# Replacements in a minibinder against an Acinetobacter GIY-YIG nuclease family protein

Target, the Acinetobacter GIY-YIG nuclease family protein: MAFYTVTYDLNKKKDYAKFQEGIVKVSSNRYVKCTLSQYVIQSSLTATQIRMALHGFADNDDSILVLKLDIREWSYVNLPETVPNWLQKATNVGN

Starting design, a helical minibinder of 86 residues: MKKSSKKKARKVGREIAKEMKKAKKETKNPEIIFGKFMQFFSPEDALELMEIFFFMLDKYMKETKSEEEALIKLVDFIIKELEELQ

This is the structural model for those sequences.
Amino acid sequence: MAFYTVTYDLNKKKDYAKFQEGIVKVSSNRYVKCTLSQYVIQSSLTATQIRMALHGFADNDDSILVLKLDIREWSYVNLPETVPNWLQKATNVGN
Amino acid sequence: MKKSSKKKARKVGREIAKEMKKAKKETKNPEIIFGKFMQFFSPEDALELMEIFFFMLDKYMKETKSEEEALIKLVDFIIKELEELQ
């Protein structure tokens, strides 16, 4: 299992709900939505595999970037409370 | 063992194959077609299936030396298996 950020830009249909279905599936519900255009997820898939799977939940010309993360150091401002809560839980071994 | 559960699985498989074939007529992008397949599964099942199918994709990558051709082969394999459920 590894952590990734997924950044995206949906151009035509902008079907954010369908894209979120993809996020849920590639992560088996291990995700948090950070901004309008960014998720952090945990997955057993590689970055390439995540990108390939997510493209199927987007339009052909949509942009998707997947980067592998080390989430043990992070900082935030003006994000939903779910974000720091999720990140803290993911970094705590005894949680 | 429930015979009705097997019959339901075959019906769902035929429905999935129908949607994938429809998508093949509408787009040349195999990633979109694969996404249609994945939309039928729960998050828990979908990840496990993706791991299996991406293992197969690696094998097709060695044969074709092309990510796109390998994914087309995978999509065709999935459709064939769904149609051949007994």
């Amino acid at each position: 299992m590894a952590f990734y950020t997924v950044t995206y830009d949906l151009n035509k249909k902008k079907d954010y709900a369908k894209f979120q279905e993809g996020i849920v599936k590639v992560s088996s519900n291990r995700y948090v939505k950070c901004t309008l255009s960014q998720y952090v997820i945990q997955s057993s898939l590689t970055a390439t595999q995540i990108r390939m799977a997510l493209h199927g939940f987007a339009d052909n010309d949509d942009s998707i970037l997947v980067l592998k993360l080390d989430i043990r150091e992070w900082s935030y401002v003006n994000l939903p409370e779910t974000v720091p809560n999720w990140l803290q839980k993911a970094t705590n071994v005894g949680n | 063992m429930k015979k009705s559960s097997k019959k339901k699985a075959r019906k769902v498989g035929r429905e999935i194959a129908k949607e994938m074939k429809k998508a093949k007529k509408e787009t040349k992008n195999p990633e979109i077609i694969f996404g249609k397949f994945m939309q039928f599964f729960s998050p828990e099942d979908a990840l496990e299936l993706m791991e299996i199918f991406f293992f197969m994709l690696d094998k097709y990558m060695k044969e074709t030396k092309s990510e796109e051709e390998a994914l087309i082969k995978l999509v065709d394999f999935i459709i064939k298996e769904l149609e051949e459920l007994q």

The site on the target took in a helical stretch with E21, V24, K25 and V26, another running from T48 to F57, and nearby strand and loop residues including S28, S44, L45 and N60. The binder faced it mainly with its second and third helices, along with neighbouring loops and part of its fourth helix.

All structures and outcomes described here are computational predictions, and none came from an assay. Each variant was made from the running best, initially the starting design, and compared with it. Replacements are always in the binder.

1. With F to Q at position 54, the variant's predicted engagement with the target faded sharply. F54, in the third helix, had rested against target L45, Q49 and M52, and the variant could not be placed on the target reliably. A polar amide was probably a poor substitute for a flat hydrocarbon ring on this largely nonpolar patch. The starting design remained the running best.

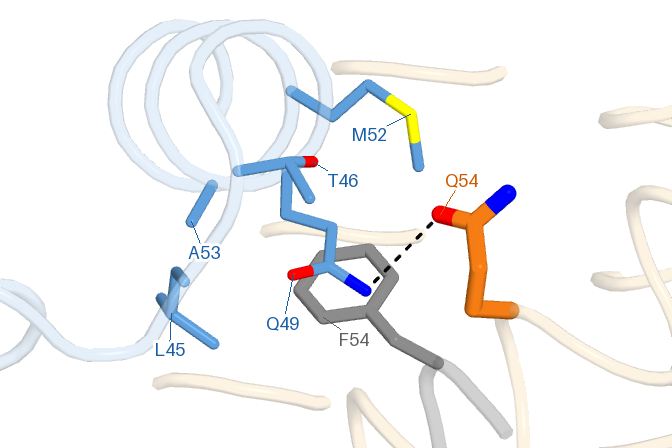
F to Q at position 54 near target L45, Q49, M52 and A53, with the old side chain gray, the new one orange and target residues blue. Each close-up shows one of several predicted models, with close polar atoms joined by dashes; some don't hold up in repeat predictions, and the text doesn't count them.

2. Following F to T at position 54, the target was predicted to be bound far worse than by the running best. Again no dependable complex emerged. Threonine is short and branches close to the backbone, so it probably could not span target L45, Q49 and M52 as the ring had. F54 stayed.

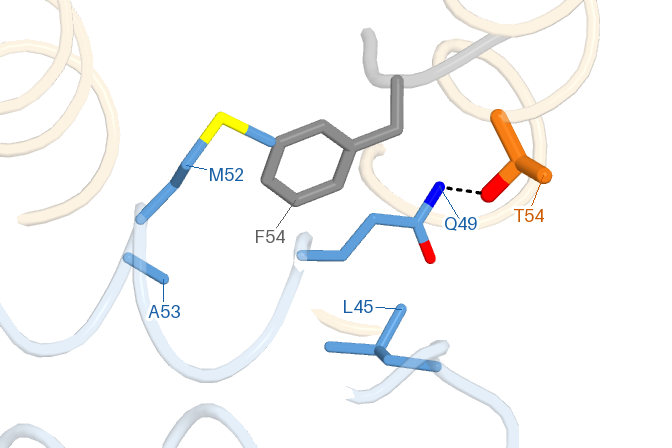
T in place of F at position 54, with target L45, Q49, M52 and A53.

3. The effect of N to D at position 29 together with F to Y at position 54 was predicted to be much weaker binding. N29, in a binder loop, had hydrogen-bonded to target N60, and the variant's position on the target was uncertain. Aspartate adds a charge, while tyrosine puts a hydroxyl on the ring that had lain against target L45 and M52. Either could have been responsible, and neither was kept.

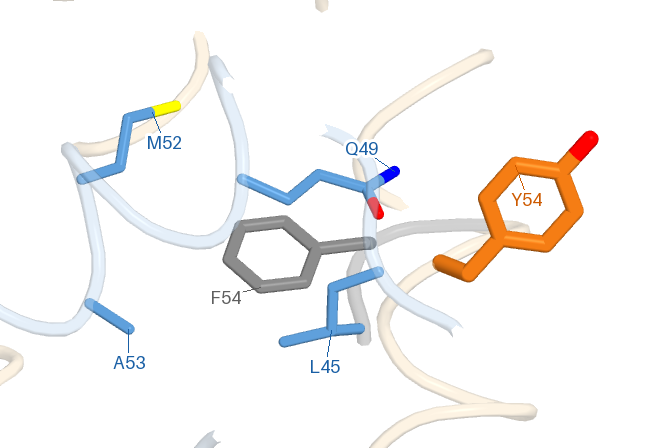
F to Y at position 54, with the variant laid onto the earlier design's pose beside target L45, Q49, M52 and A53.

4. In the variant with P to H at position 43 and A to Q at position 46, the modelled interaction with the target was weakened. Early in the third helix, P43 had touched target V24 and A46 had touched target K25. The variant had no trustworthy placement. Larger, polar side chains may have crowded this close approach, though their separate effects were unknown. Both were dropped.

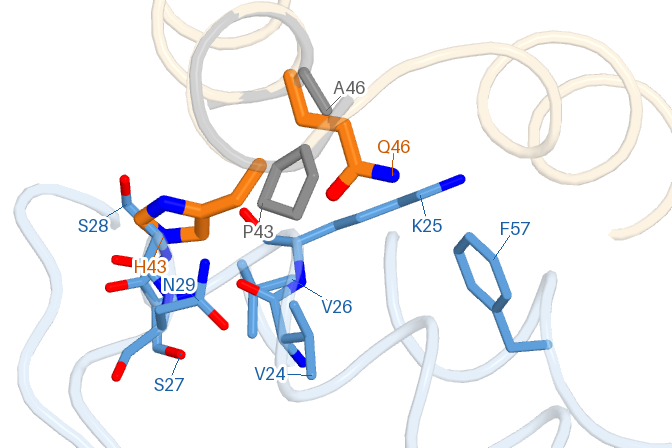
P to H at position 43 and A to Q at position 46, laid onto the earlier design's pose near target V24, K25, S28 and F57.

5. With E to L at position 67, predicted engagement with the target remained steady. E67, in the fourth helix, had formed a salt bridge with target R51 and leaned against target M52. Leucine gave up the salt bridge but kept the M52 contact, and binder Q39 gained a hydrogen bond to the backbone of target G56. Nonpolar contact may have made up for the lost charge pair. The running best kept E67.

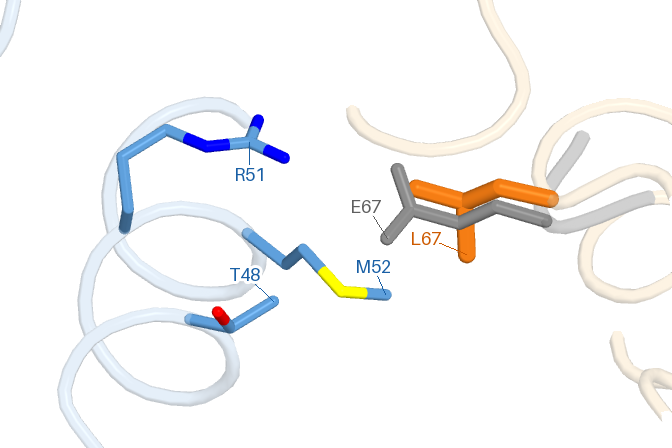
E to L at position 67, beside target T48, R51 and M52.

6. Following E to F at position 31, the target was expected to be bound better than by the running best. E31, in the second helix, had touched target M52 and H55, with a hydrogen bond to H55 and a salt bridge to target R51. Phenylalanine lost the polar bonds but still covered M52 and H55, whose side chains probably suited a ring better. Contacts also shifted elsewhere: binder P43 reached target S28, and binder F54 took over from M50 against target A53. This variant became the running best.

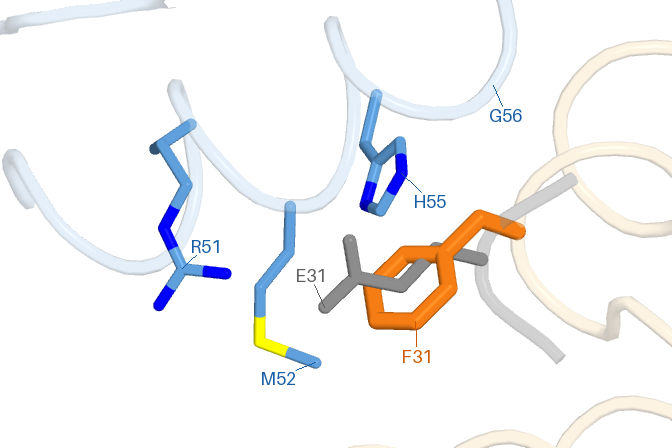
E to F at position 31, among target R51, M52, H55 and G56.

7. The effect of G to Y at position 35 was predicted to be weaker binding. G35, in the second helix, had only grazed target G56 and F57, whereas tyrosine pressed against both and reached target K18. Binder F34 gained contact with target A53, but binder I32 lost target G56 and binder Q39 lost target F57. The bulky ring may have displaced its neighbours despite making contacts of its own. G35 was retained.

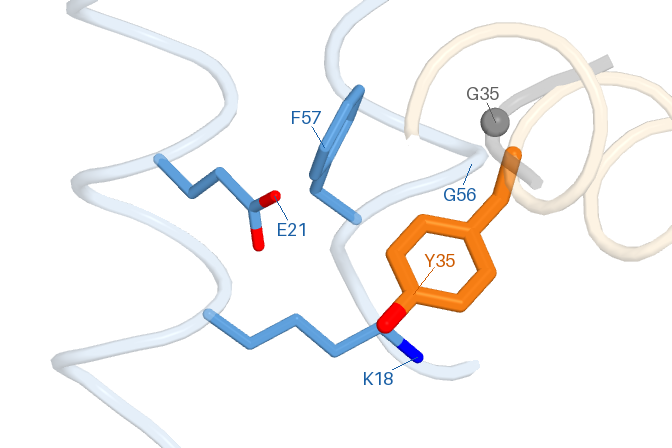
G to Y at position 35, facing target K18, E21, G56 and F57.

8. In the variant with E to S at position 67, the predicted interaction was greatly weakened. Glutamate had reached target R51 and M52, and with serine the binder had no clear position on the target. Since leucine had been tolerated, loss of charge alone seemed an unlikely cause. Serine perhaps offered neither a salt bridge nor enough nonpolar surface. It was not adopted.

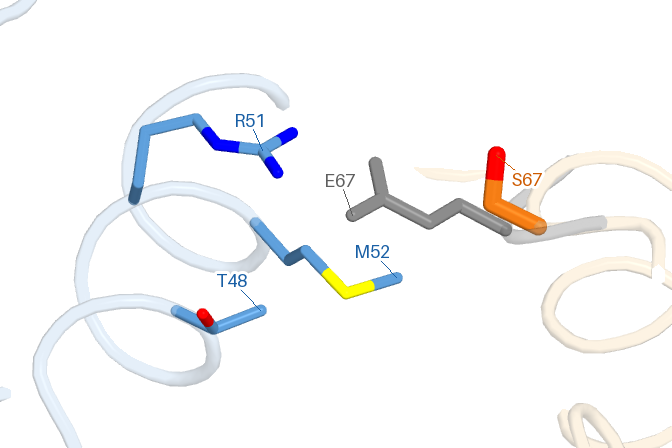
E to S at position 67, with the variant laid onto the earlier design's pose near target T48, R51 and M52.

9. With Q to S at position 39, modelled engagement with the target intensified. Q39, late in the second helix, had lain against target F57, while serine only brushed target E21 and K25. The contacts did not explain the gain, although a smaller side chain may have let the helix end settle more easily. The variant became the running best, carrying F31 and S39.

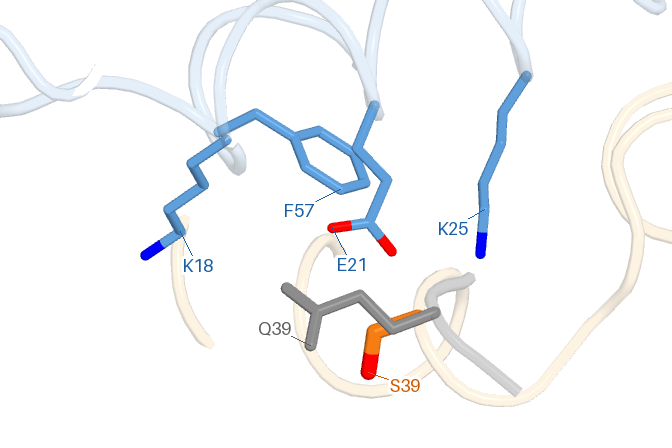
Q to S at position 39, near target K18, E21, K25 and F57.

10. Following D to E at position 58, the target was predicted to be bound about as well as by the running best. D58, in the third helix, had hydrogen-bonded to target Q49, which the longer glutamate scarcely reached. That bond therefore seemed to contribute little. D58 stayed.

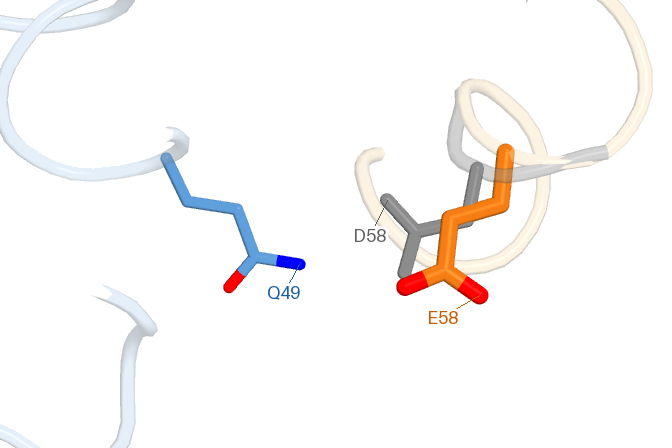
D to E at position 58, next to target Q49.

11. The expected effect of K to E at position 8 was binding neither stronger nor weaker. Neither side chain made lasting contact with the target from this spot in the first helix, which probably explained why reversing the charge mattered so little. The running best was unchanged.

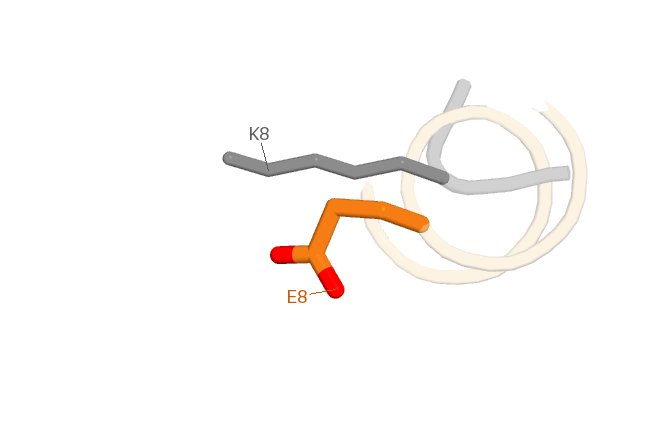
K to E at position 8, with no target residue close enough to be drawn.

12. In the variant with F to Y at position 31, the modelled interaction was strengthened. Tyrosine lay against target M52 and H55 just as phenylalanine had, while binder M38 lost contact with target F57. No new hydrogen bond appeared, so the contacts left the gain unexplained. A hydroxyl may simply have suited the polar surroundings of target R51 and H55. Y31 was carried forward.

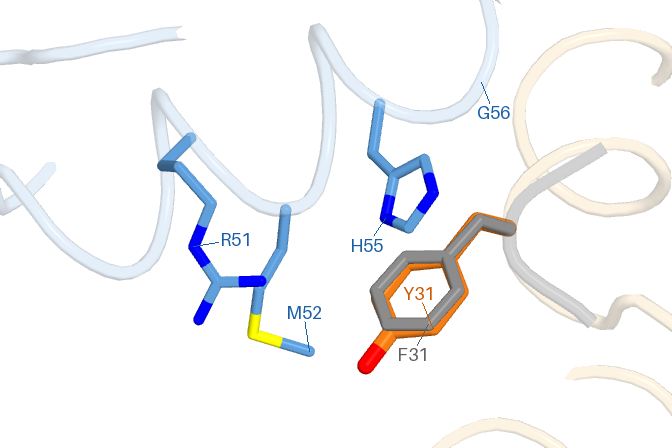
F to Y at position 31, with target R51, M52, H55 and G56.

13. With G to T at position 35 and A to E at position 46, predicted engagement faded sharply. G35 had sat close to target G56 and F57, and A46 against target K25. The variant could not be positioned with any certainty, even though glutamate might have paired with that lysine. Crowding would fit the earlier variants at both positions, but the loss could not be assigned to either replacement. Both were discarded.

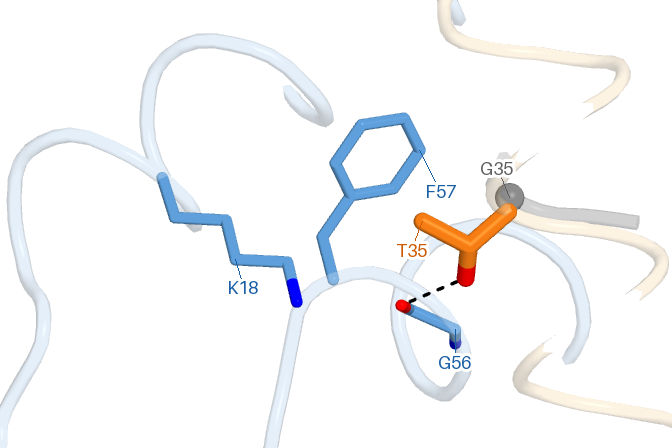
G to T at position 35, near target K18, G56 and F57.

14. Following S to A at position 42 and L to M at position 71, the target was expected to be bound better than by the running best. Loop residue S42 had skimmed target K25, and alanine made no steady contact. In the fourth helix, methionine touched target M52 more lightly than L71 had. Elsewhere, binder N29 gained a hydrogen bond to target H55 and closer contact with target N60, binder M38 regained target F57, and binder I32 lost its hold on target G56. The benefit may have been indirect, and neither replacement could be credited alone. Both joined the running best.

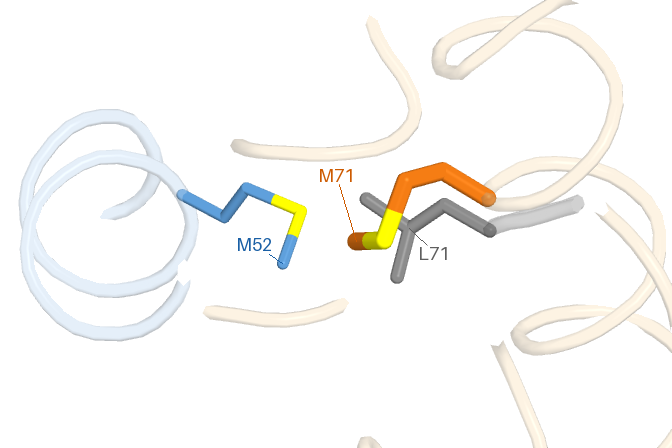
L to M at position 71, beside target M52.

15. The computed effect of I to K at position 32 was little change in binding. I32, in the second helix, had been only loosely in touch with target H55, G56, A58 and N60. Lysine formed a salt bridge with target D59 and a hydrogen bond to the backbone of target A58. However, binder N29 lost its bond to target H55 and its close fit against target N60, so the changes may have cancelled. I32 was retained.

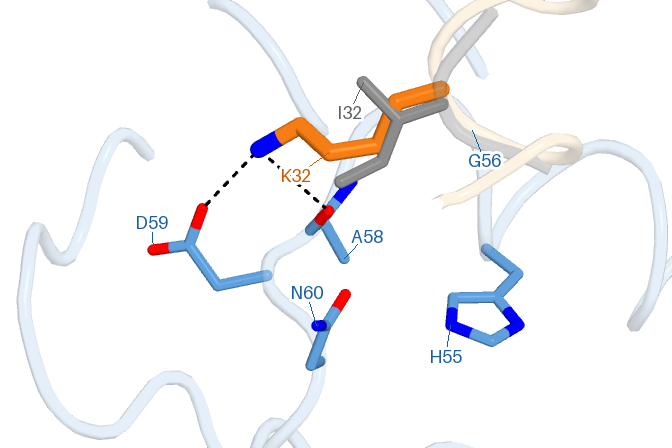
I to K at position 32, near target H55, G56, A58, D59 and N60.

16. In the variant with N to H at position 29, the predicted interaction was weakened. Asparagine had hydrogen-bonded to both target H55 and N60. Histidine stayed against N60 and bonded to it, but lost the bond to H55. Its ring probably could not reproduce the geometry of the small amide. N29 stayed.

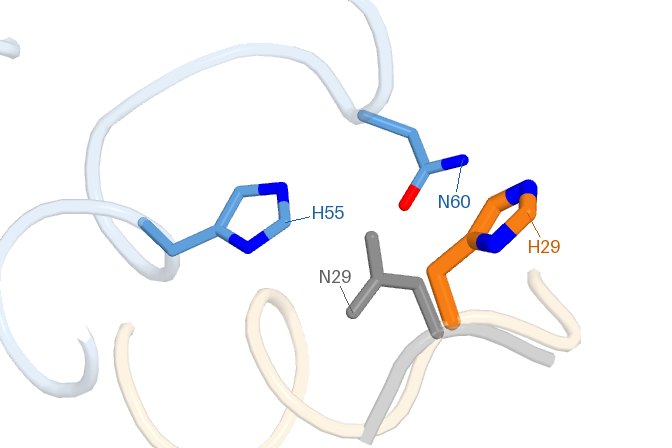
N to H at position 29, with target H55 and N60.

17. With N to D at position 29, this time alone, computed engagement with the target faded. Aspartate made only glancing contact with target H55 and N60, without asparagine's hydrogen bonds. It has nearly the same shape but lacks the amide's hydrogen-bond donor, which may have mattered here. Binder F54 also lost target M52, and gains elsewhere, including binder M61 against M52, evidently did not compensate. The replacement was dropped.

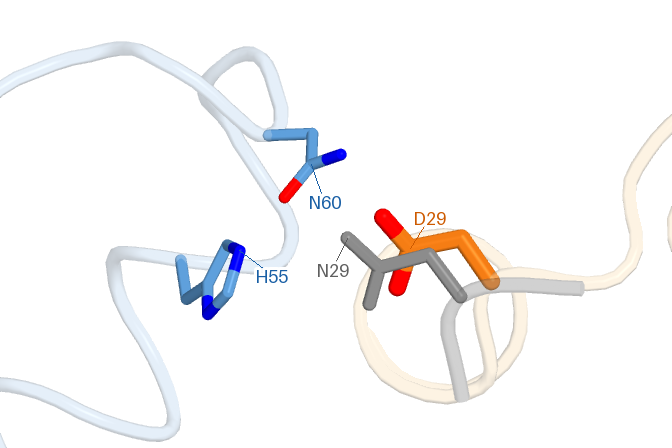
N to D at position 29, with target H55 and N60.

18. Following E to S at position 67, now in the updated running best, the target was predicted to be bound far worse. Serine still touched target M52, but the salt bridge to target R51 became a hydrogen bond. Binder M61 and M71 moved against M52 and binder D58 bonded to target Q49, while binder F54 lost M52 and binder N29 lost its bond to target H55. The short side chain may have let the interface shift, though the contacts only partly explained so large a loss. E67 was kept.

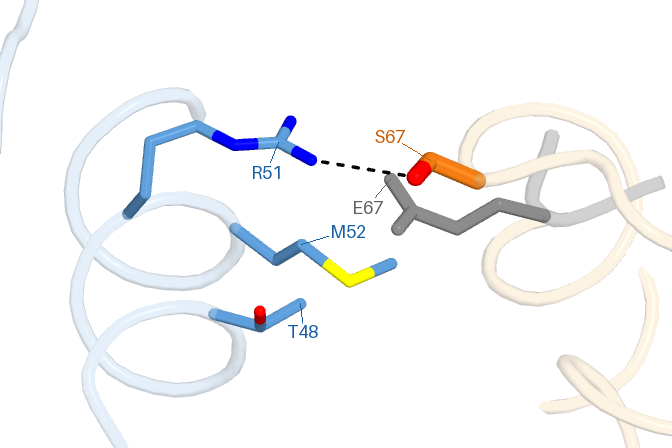
E to S at position 67, beside target T48, R51 and M52.

19. The effect of E to D at position 51 was expected to be weaker binding. E51, in the third helix, had hydrogen-bonded to target S44, whereas aspartate made only faint contact with target S44 and L45. The charge was the same, so the shorter reach was the probable cause. The running best kept E51.

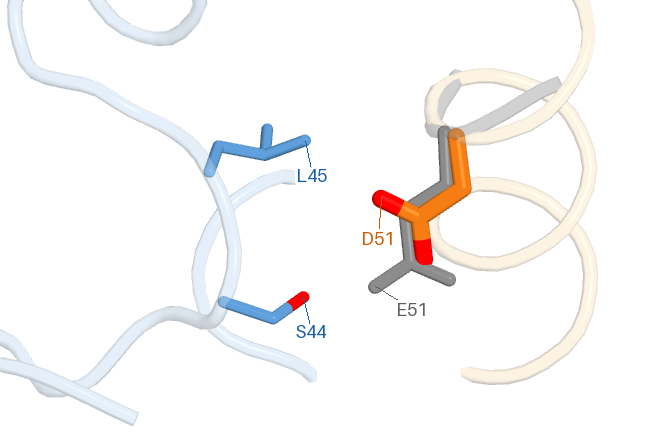
E to D at position 51, near target S44 and L45.

The best design overall was variant 14, with Y31, S39, A42 and M71 in place of the starting residues. It was predicted to bind far better than the starting design, and its interface was modelled with confidence.

Final design: MKKSSKKKARKVGREIAKEMKKAKKETKNPYIIFGKFMSFFAPEDALELMEIFFFMLDKYMKETKSEEEAMIKLVDFIIKELEELQ

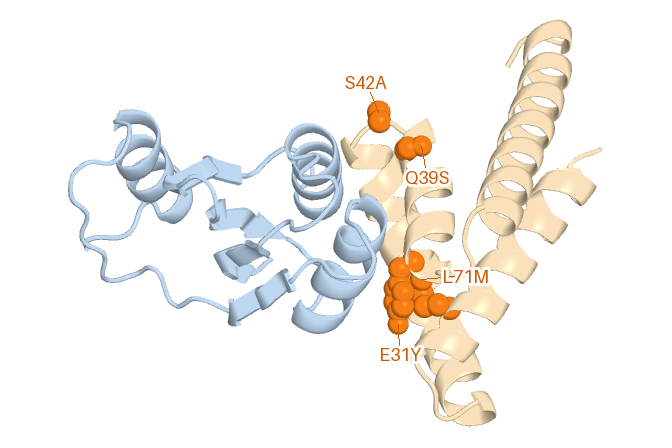
The whole final complex, with the target pale blue, the binder pale orange and the side chains that differ from the start as orange spheres.

Against this target, the predictions favored nonpolar cover around target M52, supplied by binder Y31, F54 and L57. Position 31 did better with an aromatic ring than with glutamate, and best with tyrosine. Position 54 did best with phenylalanine, and glutamine or threonine there was very costly. Binder L47 and M50 extended the nonpolar surface over target L45, while the backbone at binder positions 38, 39 and 41 hydrogen-bonded to target K25, although these contacts were not tested directly.

Among the polar contacts, the predictions favored asparagine at position 29 for target H55 and N60, and the full length of glutamate at position 51 for target S44. Position 67 accepted glutamate or leucine, but not serine. They also favored small residues on the side facing target K25 and F57: serine at 39, glycine at 35 and, on the evidence of paired replacements only, proline at 43 and alanine at 46. A42 and M71 were favored as a pair. The changes to avoid were added bulk at those close approaches and shorter side chains at 51, 54 or 67, while the replacements tried at 8, 32 and 58 made little predicted difference.